The target was a bacterial DUF2203 domain-containing protein.

Target sequence: MGELIQILQRKRFSLAEAESLLPVIRRITQEAVQDFLILEEKLKRHQHAPDQWKEIEEEIAGVLNHWSEKIFKLGCQPKGIWLVDFDNGKGYYCWRYGDEGIDYFHGYHEGFAGRTAIRR

Starting nanobody, numbered sequentially like the target: QVQLQESGGGLVQAGGSLRLSCAASGSTLRFYNVGWYRQAPGKQRELVAHSIVVGSPEYADSVKGRFTISRDNAKNTVYLQMNSLKPEDTAVYYCNALRTRSSGSVDDYWGQGTQVTVSS

This is the structural model for those sequences.
Amino acid sequence: MGELIQILQRKRFSLAEAESLLPVIRRITQEAVQDFLILEEKLKRHQHAPDQWKEIEEEIAGVLNHWSEKIFKLGCQPKGIWLVDFDNGKGYYCWRYGDEGIDYFHGYHEGFAGRTAIRR
Amino acid sequence: QVQLQESGGGLVQAGGSLRLSCAASGSTLRFYNVGWYRQAPGKQRELVAHSIVVGSPEYADSVKGRFTISRDNAKNTVYLQMNSLKPEDTAVYYCNALRTRSSGSVDDYWGQGTQVTVSS
């Protein structure tokens, strides 16, 4: 337990800092998305072969763990497929794969569902 | 398309327990982040517990040690076990399932909610 819990203090980001990191985060996430897509299609082809199905699920878990570790190392919080939160001291700037930029914020207790547009 | 149905709410005395269920149809929840949110009258909706596809569950501070989120992938259901209930836990509880597809589009589904009322 706790291998994904980093001993490092979570970094706090200004919007400008989060935006400067986004190209790296987008690239890391794009690679993970492509690996996941291949494995998801493999999973569909083997839906009636339980042993292969379980092996493919383990490969998927590996892709997701690897992505999460890379995001953690940048001081961000991965929030599942494919969400990244940037702690700003009052809540999170929020980026999802497919967002053009870091255009959303949500409070610490609001989750992705509570995110609202950032007014600039 | 995913449809989510919450159940297990009701009236309970303080100190009691309830187990909420979020059953899904239309697709597996295996690759979804699933969260329980709650909203009390006159208050903002808040994240209570979050089952993230990769990593440990996350909990709001106000429920840590009392609530446990769990998954049963075979039944395509996510549970919220609520112990040591307090009057301030009174709210409508909503299940949310969220996933970003490889295309970048978002699957973001909500149930209709189940009322939990804790009397003192």

All structures and changes in binding described here came from computation, not experiment.

## Trial 1: R30L/V54G

The binder's Arg30, in CDR1, lay against the target's Trp53 and formed a salt bridge with Glu57, while Val54, in CDR2, touched the target's Leu64 and Asn65. Replacing both was predicted to be harmless. Leu30 rested on the target's Leu43 and Glu57, and Gly54 only grazed the surface. New contacts nearby may have offset the losses. The starting design remained the reference.

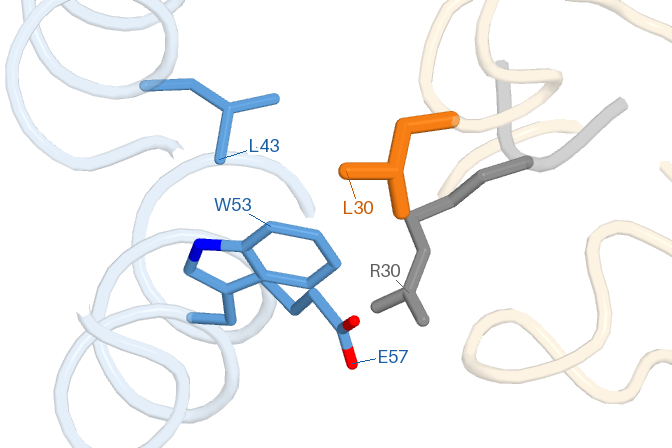
R30L near the target's Leu43, Trp53 and Glu57, with the old side chain gray, the new one orange and target residues blue. Each close-up shows one of several predicted models, with close polar atoms joined by dashes; the discussion ignores those that don't recur across predictions.

## Trial 2: S56G/E58K

In CDR2, Ser56 had no lasting contact, whereas Glu58 formed a salt bridge with the target's Lys79. Predicted affinity decreased sharply, and no reliable binding pose emerged. Lysine would turn that attraction into repulsion, a plausible cause, although glycine may also have loosened the loop.

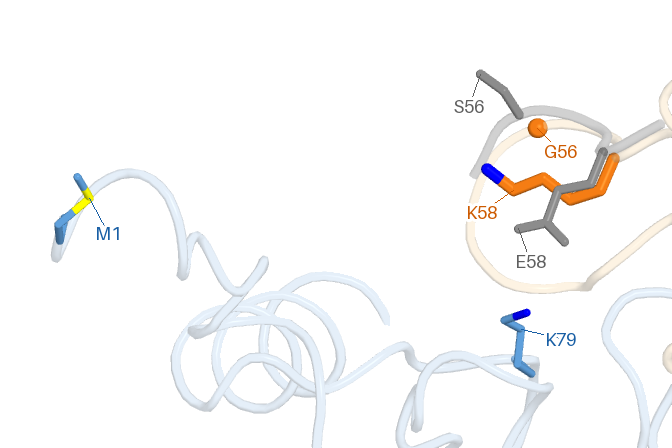
S56G and E58K with the target's Met1 and Lys79.

## Trial 3: V54F/V106I

Val54 touched the target's Leu64 and Asn65, and Val106, in CDR3, touched its Arg96. With both enlarged, the modelled interface improved. Phe54 spread across the target's Leu64, Trp67, Ser68, Pro78 and Gly80, while Ile106 reached Phe112 as well as Arg96. Either could have helped by burying more nonpolar surface. This design became the reference.

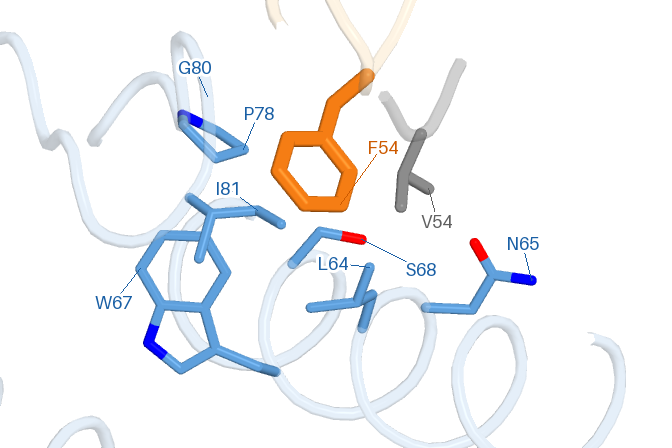
V54F among target residues including Leu64, Trp67 and Pro78.

## Trial 4: G104W/I106Y

The backbone of the binder's Gly104 hydrogen-bonded to the target's Arg96, and Ile106 lay against Arg96 and Phe112. Two aromatic substitutions here were expected to reduce affinity. Trp104 found no stable partner, and Tyr106 kept only the Arg96 contact. The bulky rings probably fitted this stretch of CDR3 poorly.

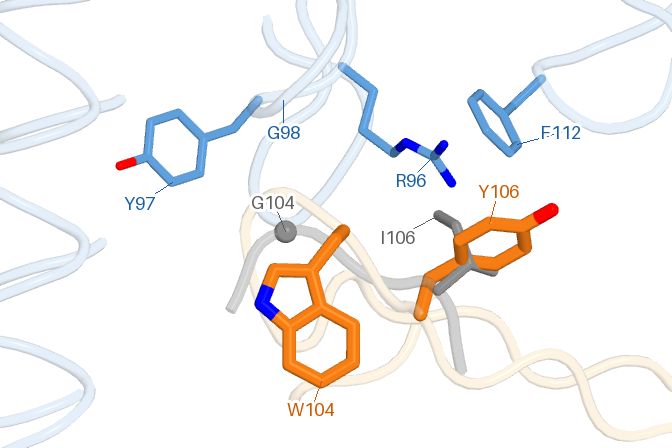
G104W and I106Y near the target's Arg96, Tyr97 and Phe112.

## Trial 5: N33Y/I106F

Asn33, in CDR1, hydrogen-bonded to the backbone of the target's Lys79, while Ile106 touched its Arg96 and Phe112. Predicted affinity was lower for this pair. Tyr33 traded the hydrogen bond for packing against the target's Lys79, Leu83 and Phe112. Phe106, like tyrosine before it, missed Phe112, suggesting that a ring could not stand in for isoleucine.

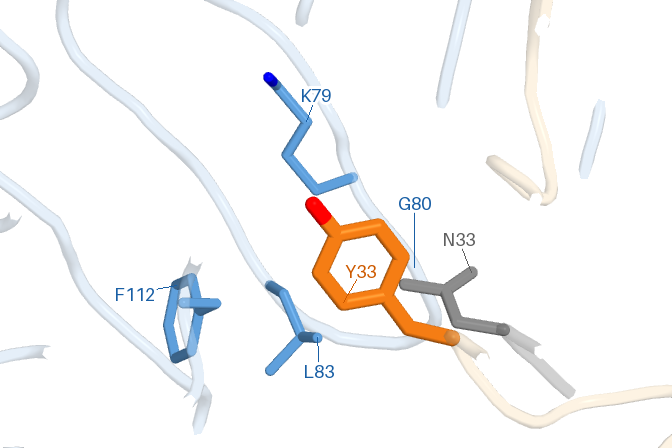
N33Y beside the target's Lys79, Leu83 and Phe112.

## Trial 6: T100W/S102Y

In CDR3, Thr100 hydrogen-bonded to the backbone of the target's Ile81 and touched Trp82 and Arg96. Ser102 met the target's Leu37 and hydrogen-bonded to Glu40. The modelled interface deteriorated badly. Trp100 kept the backbone pairing and reached the target's Tyr97, and Tyr102 lay on Val33 and Leu37, but side-chain hydrogen bonds to Ile81 and Glu40 disappeared. Crowding is possible, though the contacts alone hardly explain so large a drop.

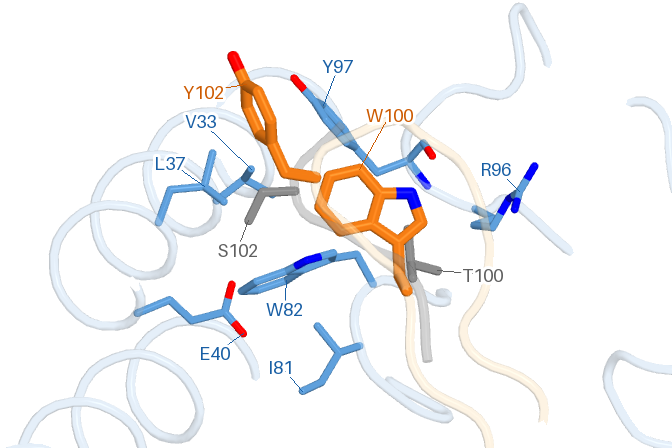
T100W and S102Y with target residues including Leu37, Ile81 and Trp82.

## Trial 7: F31L/L98K

Phe31, in CDR1, rested on the target's helical Glu57, Ile60 and Leu64, and Leu98, in CDR3, on its Phe112. Predicted affinity was essentially unchanged, so the reference stayed. Leu31 found nonpolar partners in the target's Phe36, Ile60 and Ile81, while Lys98 made no persistent contact. Either the Leu98 contact was dispensable or gains elsewhere masked its loss.

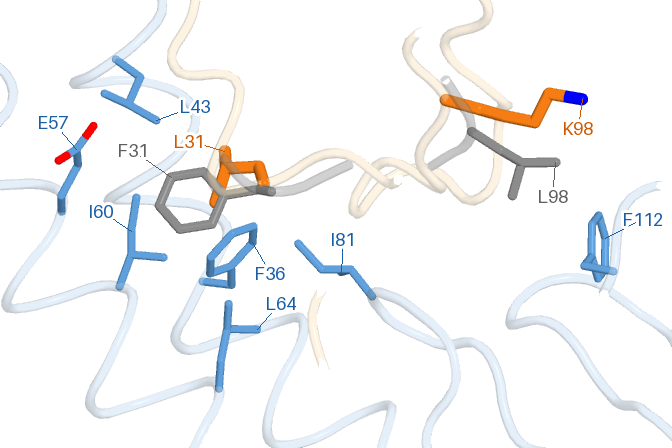
F31L and L98K near the target's Phe36, Ile60, Ile81 and Phe112.

## Trial 8: N33F/F54Y

The binder's Asn33 bonded to the target backbone at Lys79, and Phe54 covered the patch around Leu64 and Trp67. These substitutions were predicted to be very harmful, leaving no trustworthy pose. Phe33 could not supply the hydrogen bond, and Tyr54 may have brought a hydroxyl into nonpolar surroundings, but their effects could not be separated.

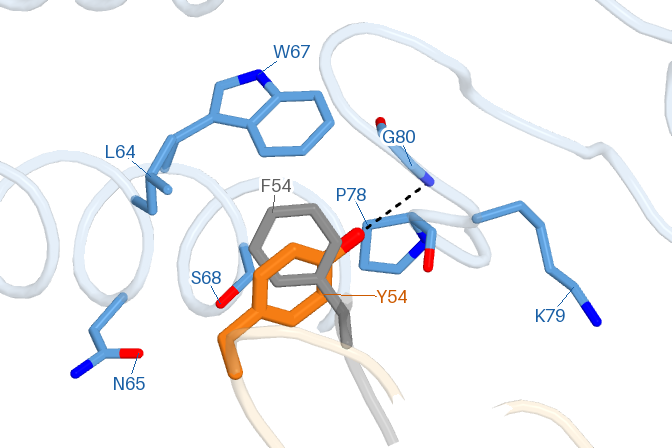
F54Y with target residues including Leu64, Trp67 and Pro78.

## Trial 9: R30G/E58P

The binder's Arg30 formed salt bridges with the target's Glu57 and Glu58, and the binder's own Glu58 paired with the target's Lys79. Predicted affinity was far lower, and the complex could not be modelled with confidence. Because replacing Arg30 was tolerated in trial 1, suspicion fell on position 58, where proline would remove the charge and might distort the backbone.

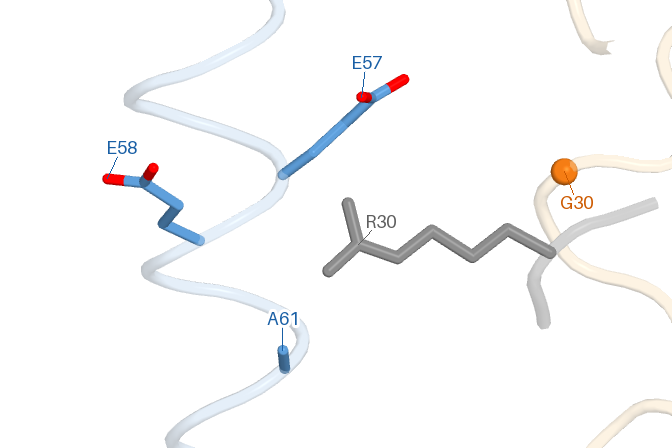
R30G near the target's Glu57, Glu58 and Ala61.

## Trial 10: R30D/R99Q

Arg30 faced the target's Glu57 and Glu58. Arg99, in CDR3, lay along the target's Phe36 and Ile81 and formed a salt bridge with Glu40. Replacing both arginines was expected to reduce affinity. Asp30 put a negative charge beside the target's Glu57, and Gln99 lost steady contact. Both changes probably weakened the match to these acidic helices.

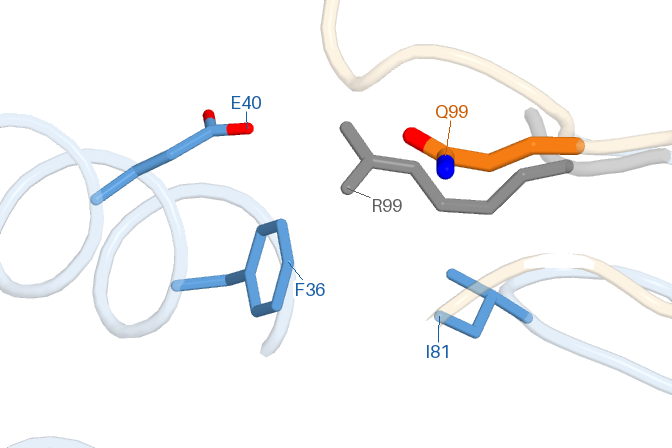
R99Q with the target's Phe36, Glu40 and Ile81.

## Trial 11: T28R/N33Y

Thr28, in CDR1, only brushed the target's Glu57, and Asn33 held its hydrogen bond to the target backbone. The pair proved neutral in the prediction and was not kept. Arg28 formed a salt bridge with the target's Glu57, and Tyr33 again met Lys79, Leu83 and Phe112. Thus a ring could fit at position 33, though the new salt bridge may have hidden a cost.

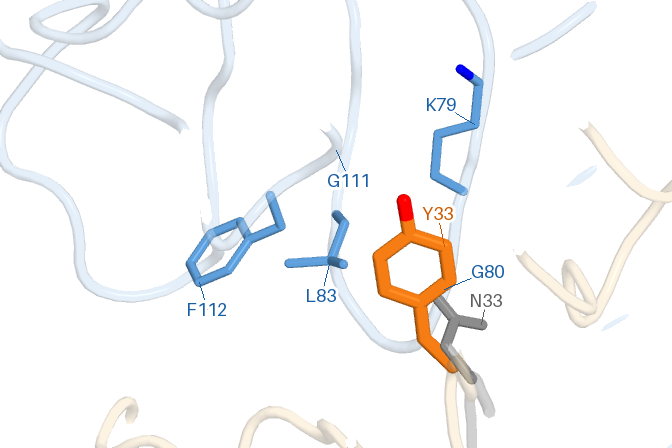
N33Y with the target's Lys79, Leu83, Gly111 and Phe112.

## Trial 12: F31L/I106V

Phe31 touched the target's Glu57, Ile60 and Leu64, and Ile106 spanned its Arg96 and Phe112. When both were made smaller, predicted affinity decreased. Leu31 met the target's Phe36 and Ile81, while Val106 fell short of Phe112. Since F31L was tolerated in trial 7, the loss of isoleucine's extra carbon was the likelier cause.

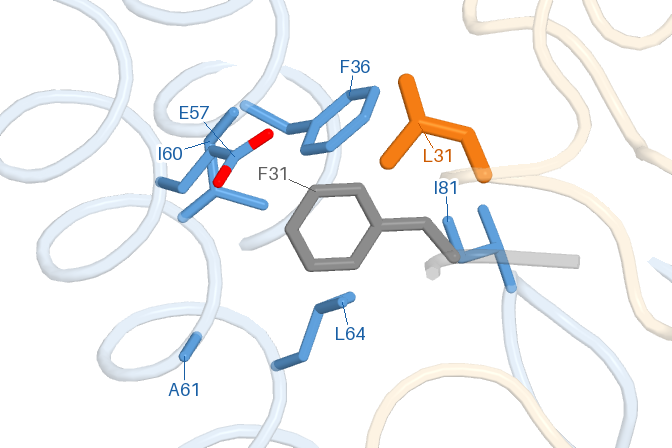
F31L near the target's Phe36, Ile60, Leu64 and Ile81.

## Trial 13: V53P/T100S

Val53, in CDR2, scarcely reached the target's Leu64. Thr100 bonded to the backbone of the target's Ile81 and touched Trp82 and Arg96. This pair was expected to enhance affinity and became the reference. Pro53 settled on the target's Ile81. Ser100 kept the backbone pairing and hydrogen-bonded to Arg96 and the backbone of Tyr97. Proline may have steadied CDR2, and the smaller serine may have placed its hydroxyl better.

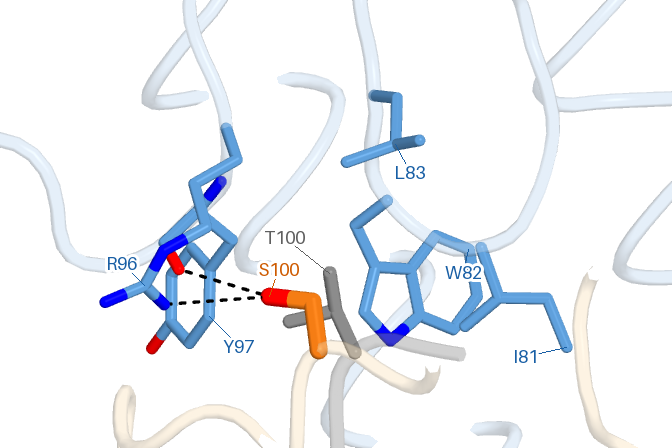
T100S beside the target's Ile81, Trp82, Arg96 and Tyr97.

## Trial 14: F31P/G104R

Phe31 now sat against the target's Phe36, Leu43 and Ile60, and Gly104 still bonded to its Arg96. The modelled interface deteriorated. Pro31 reached only Phe36, Arg104 made no lasting contact, and the binder's Ser100 lost its backbone pairing with the target's Ile81. Proline was probably too short for the patch, and, as in trial 4, replacing Gly104 may have disturbed CDR3.

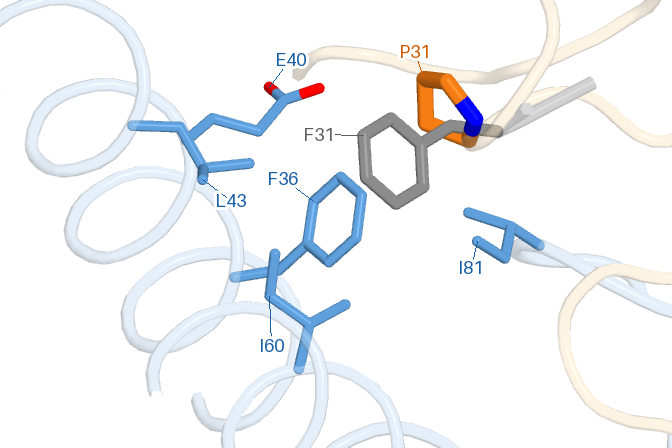
F31P near the target's Phe36, Leu43 and Ile60.

## Trial 15: T28I/F31L

In the reference, Thr28 had no regular partner, and Phe31 touched the target's Phe36, Leu43 and Ile60. Predicted affinity increased, making this the new reference. Ile28 stayed clear of the target, and Leu31 retained Phe36 and Ile60. Elsewhere, the binder's His50 gained a hydrogen bond to the backbone of the target's Lys79, and Arg99 reached Ile81. The benefit may have been indirect, since F31L had brought no net gain in earlier pairings.

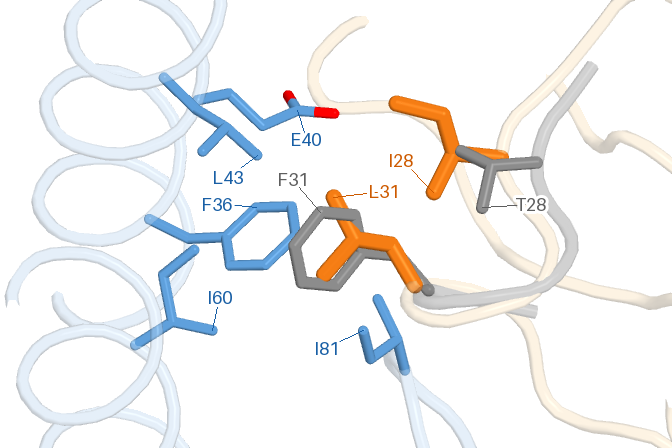
T28I and F31L with target residues including Phe36, Leu43 and Ile60.

## Trial 16: N33W/I52H

Asn33 and the CDR2 residue Ile52 both lay against the target's Gly80, and Asn33 also bonded to the backbone of Ile81. The substitutions were predicted to be severely harmful, and no dependable pose remained. Two larger side chains may have crowded this close approach to the target's strand.

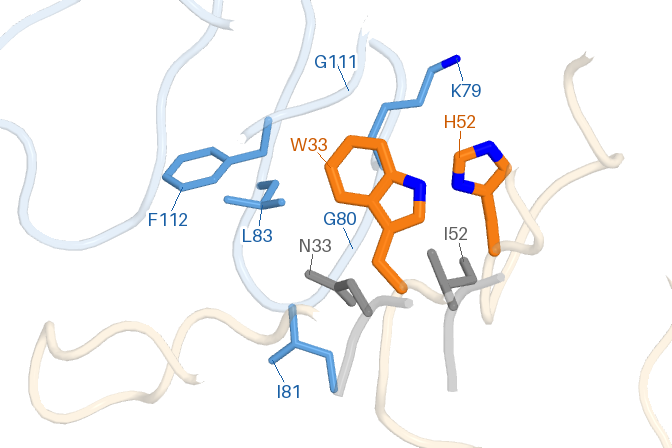
N33W and I52H near the target's Lys79, Gly80 and Ile81.

## What the predictions favor

The best design came from trial 15. It carried T28I, F31L, V53P, V54F, T100S and V106I, and its predicted affinity was far higher than that of the starting nanobody.

Final sequence: QVQLQESGGGLVQAGGSLRLSCAASGSILRLYNVGWYRQAPGKQRELVAHSIPFGSPEYADSVKGRFTISRDNAKNTVYLQMNSLKPEDTAVYYCNALRSRSSGSIDDYWGQGTQVTVSS

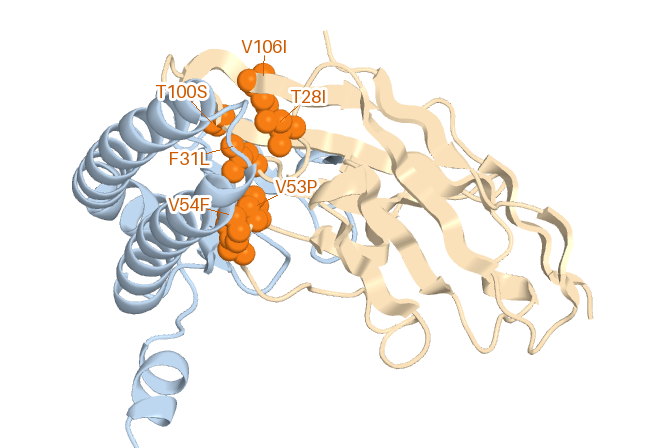
The final complex, with the target pale blue, the binder pale orange and the substituted side chains as orange spheres.

Because substitutions came in pairs, individual preferences remain inferences. Around the target's Lys79 to Trp82, the predictions favor backbone hydrogen bonding and compact binder residues: Asn33, Pro53 and a small hydroxyl side chain at 100, with Ile52 alongside. Nonpolar patches call for well-sized hydrophobic partners: Leu31 against the target's Phe36 and Ile60, Phe54 against its Ile60, Ala61 and Leu64, and Ile106 across its Arg96 and Phe112.

The predictions also favor complementary charges, with the binder's Glu58 facing Lys79, Arg99 facing Glu40 and, less strictly, Arg30 facing Glu57. Gly104 appears best left in place. Changes to avoid include like charges at these salt bridges, aromatic bulk at binder positions 100, 102, 104 and 106, and large rings at 33, which at best broke even.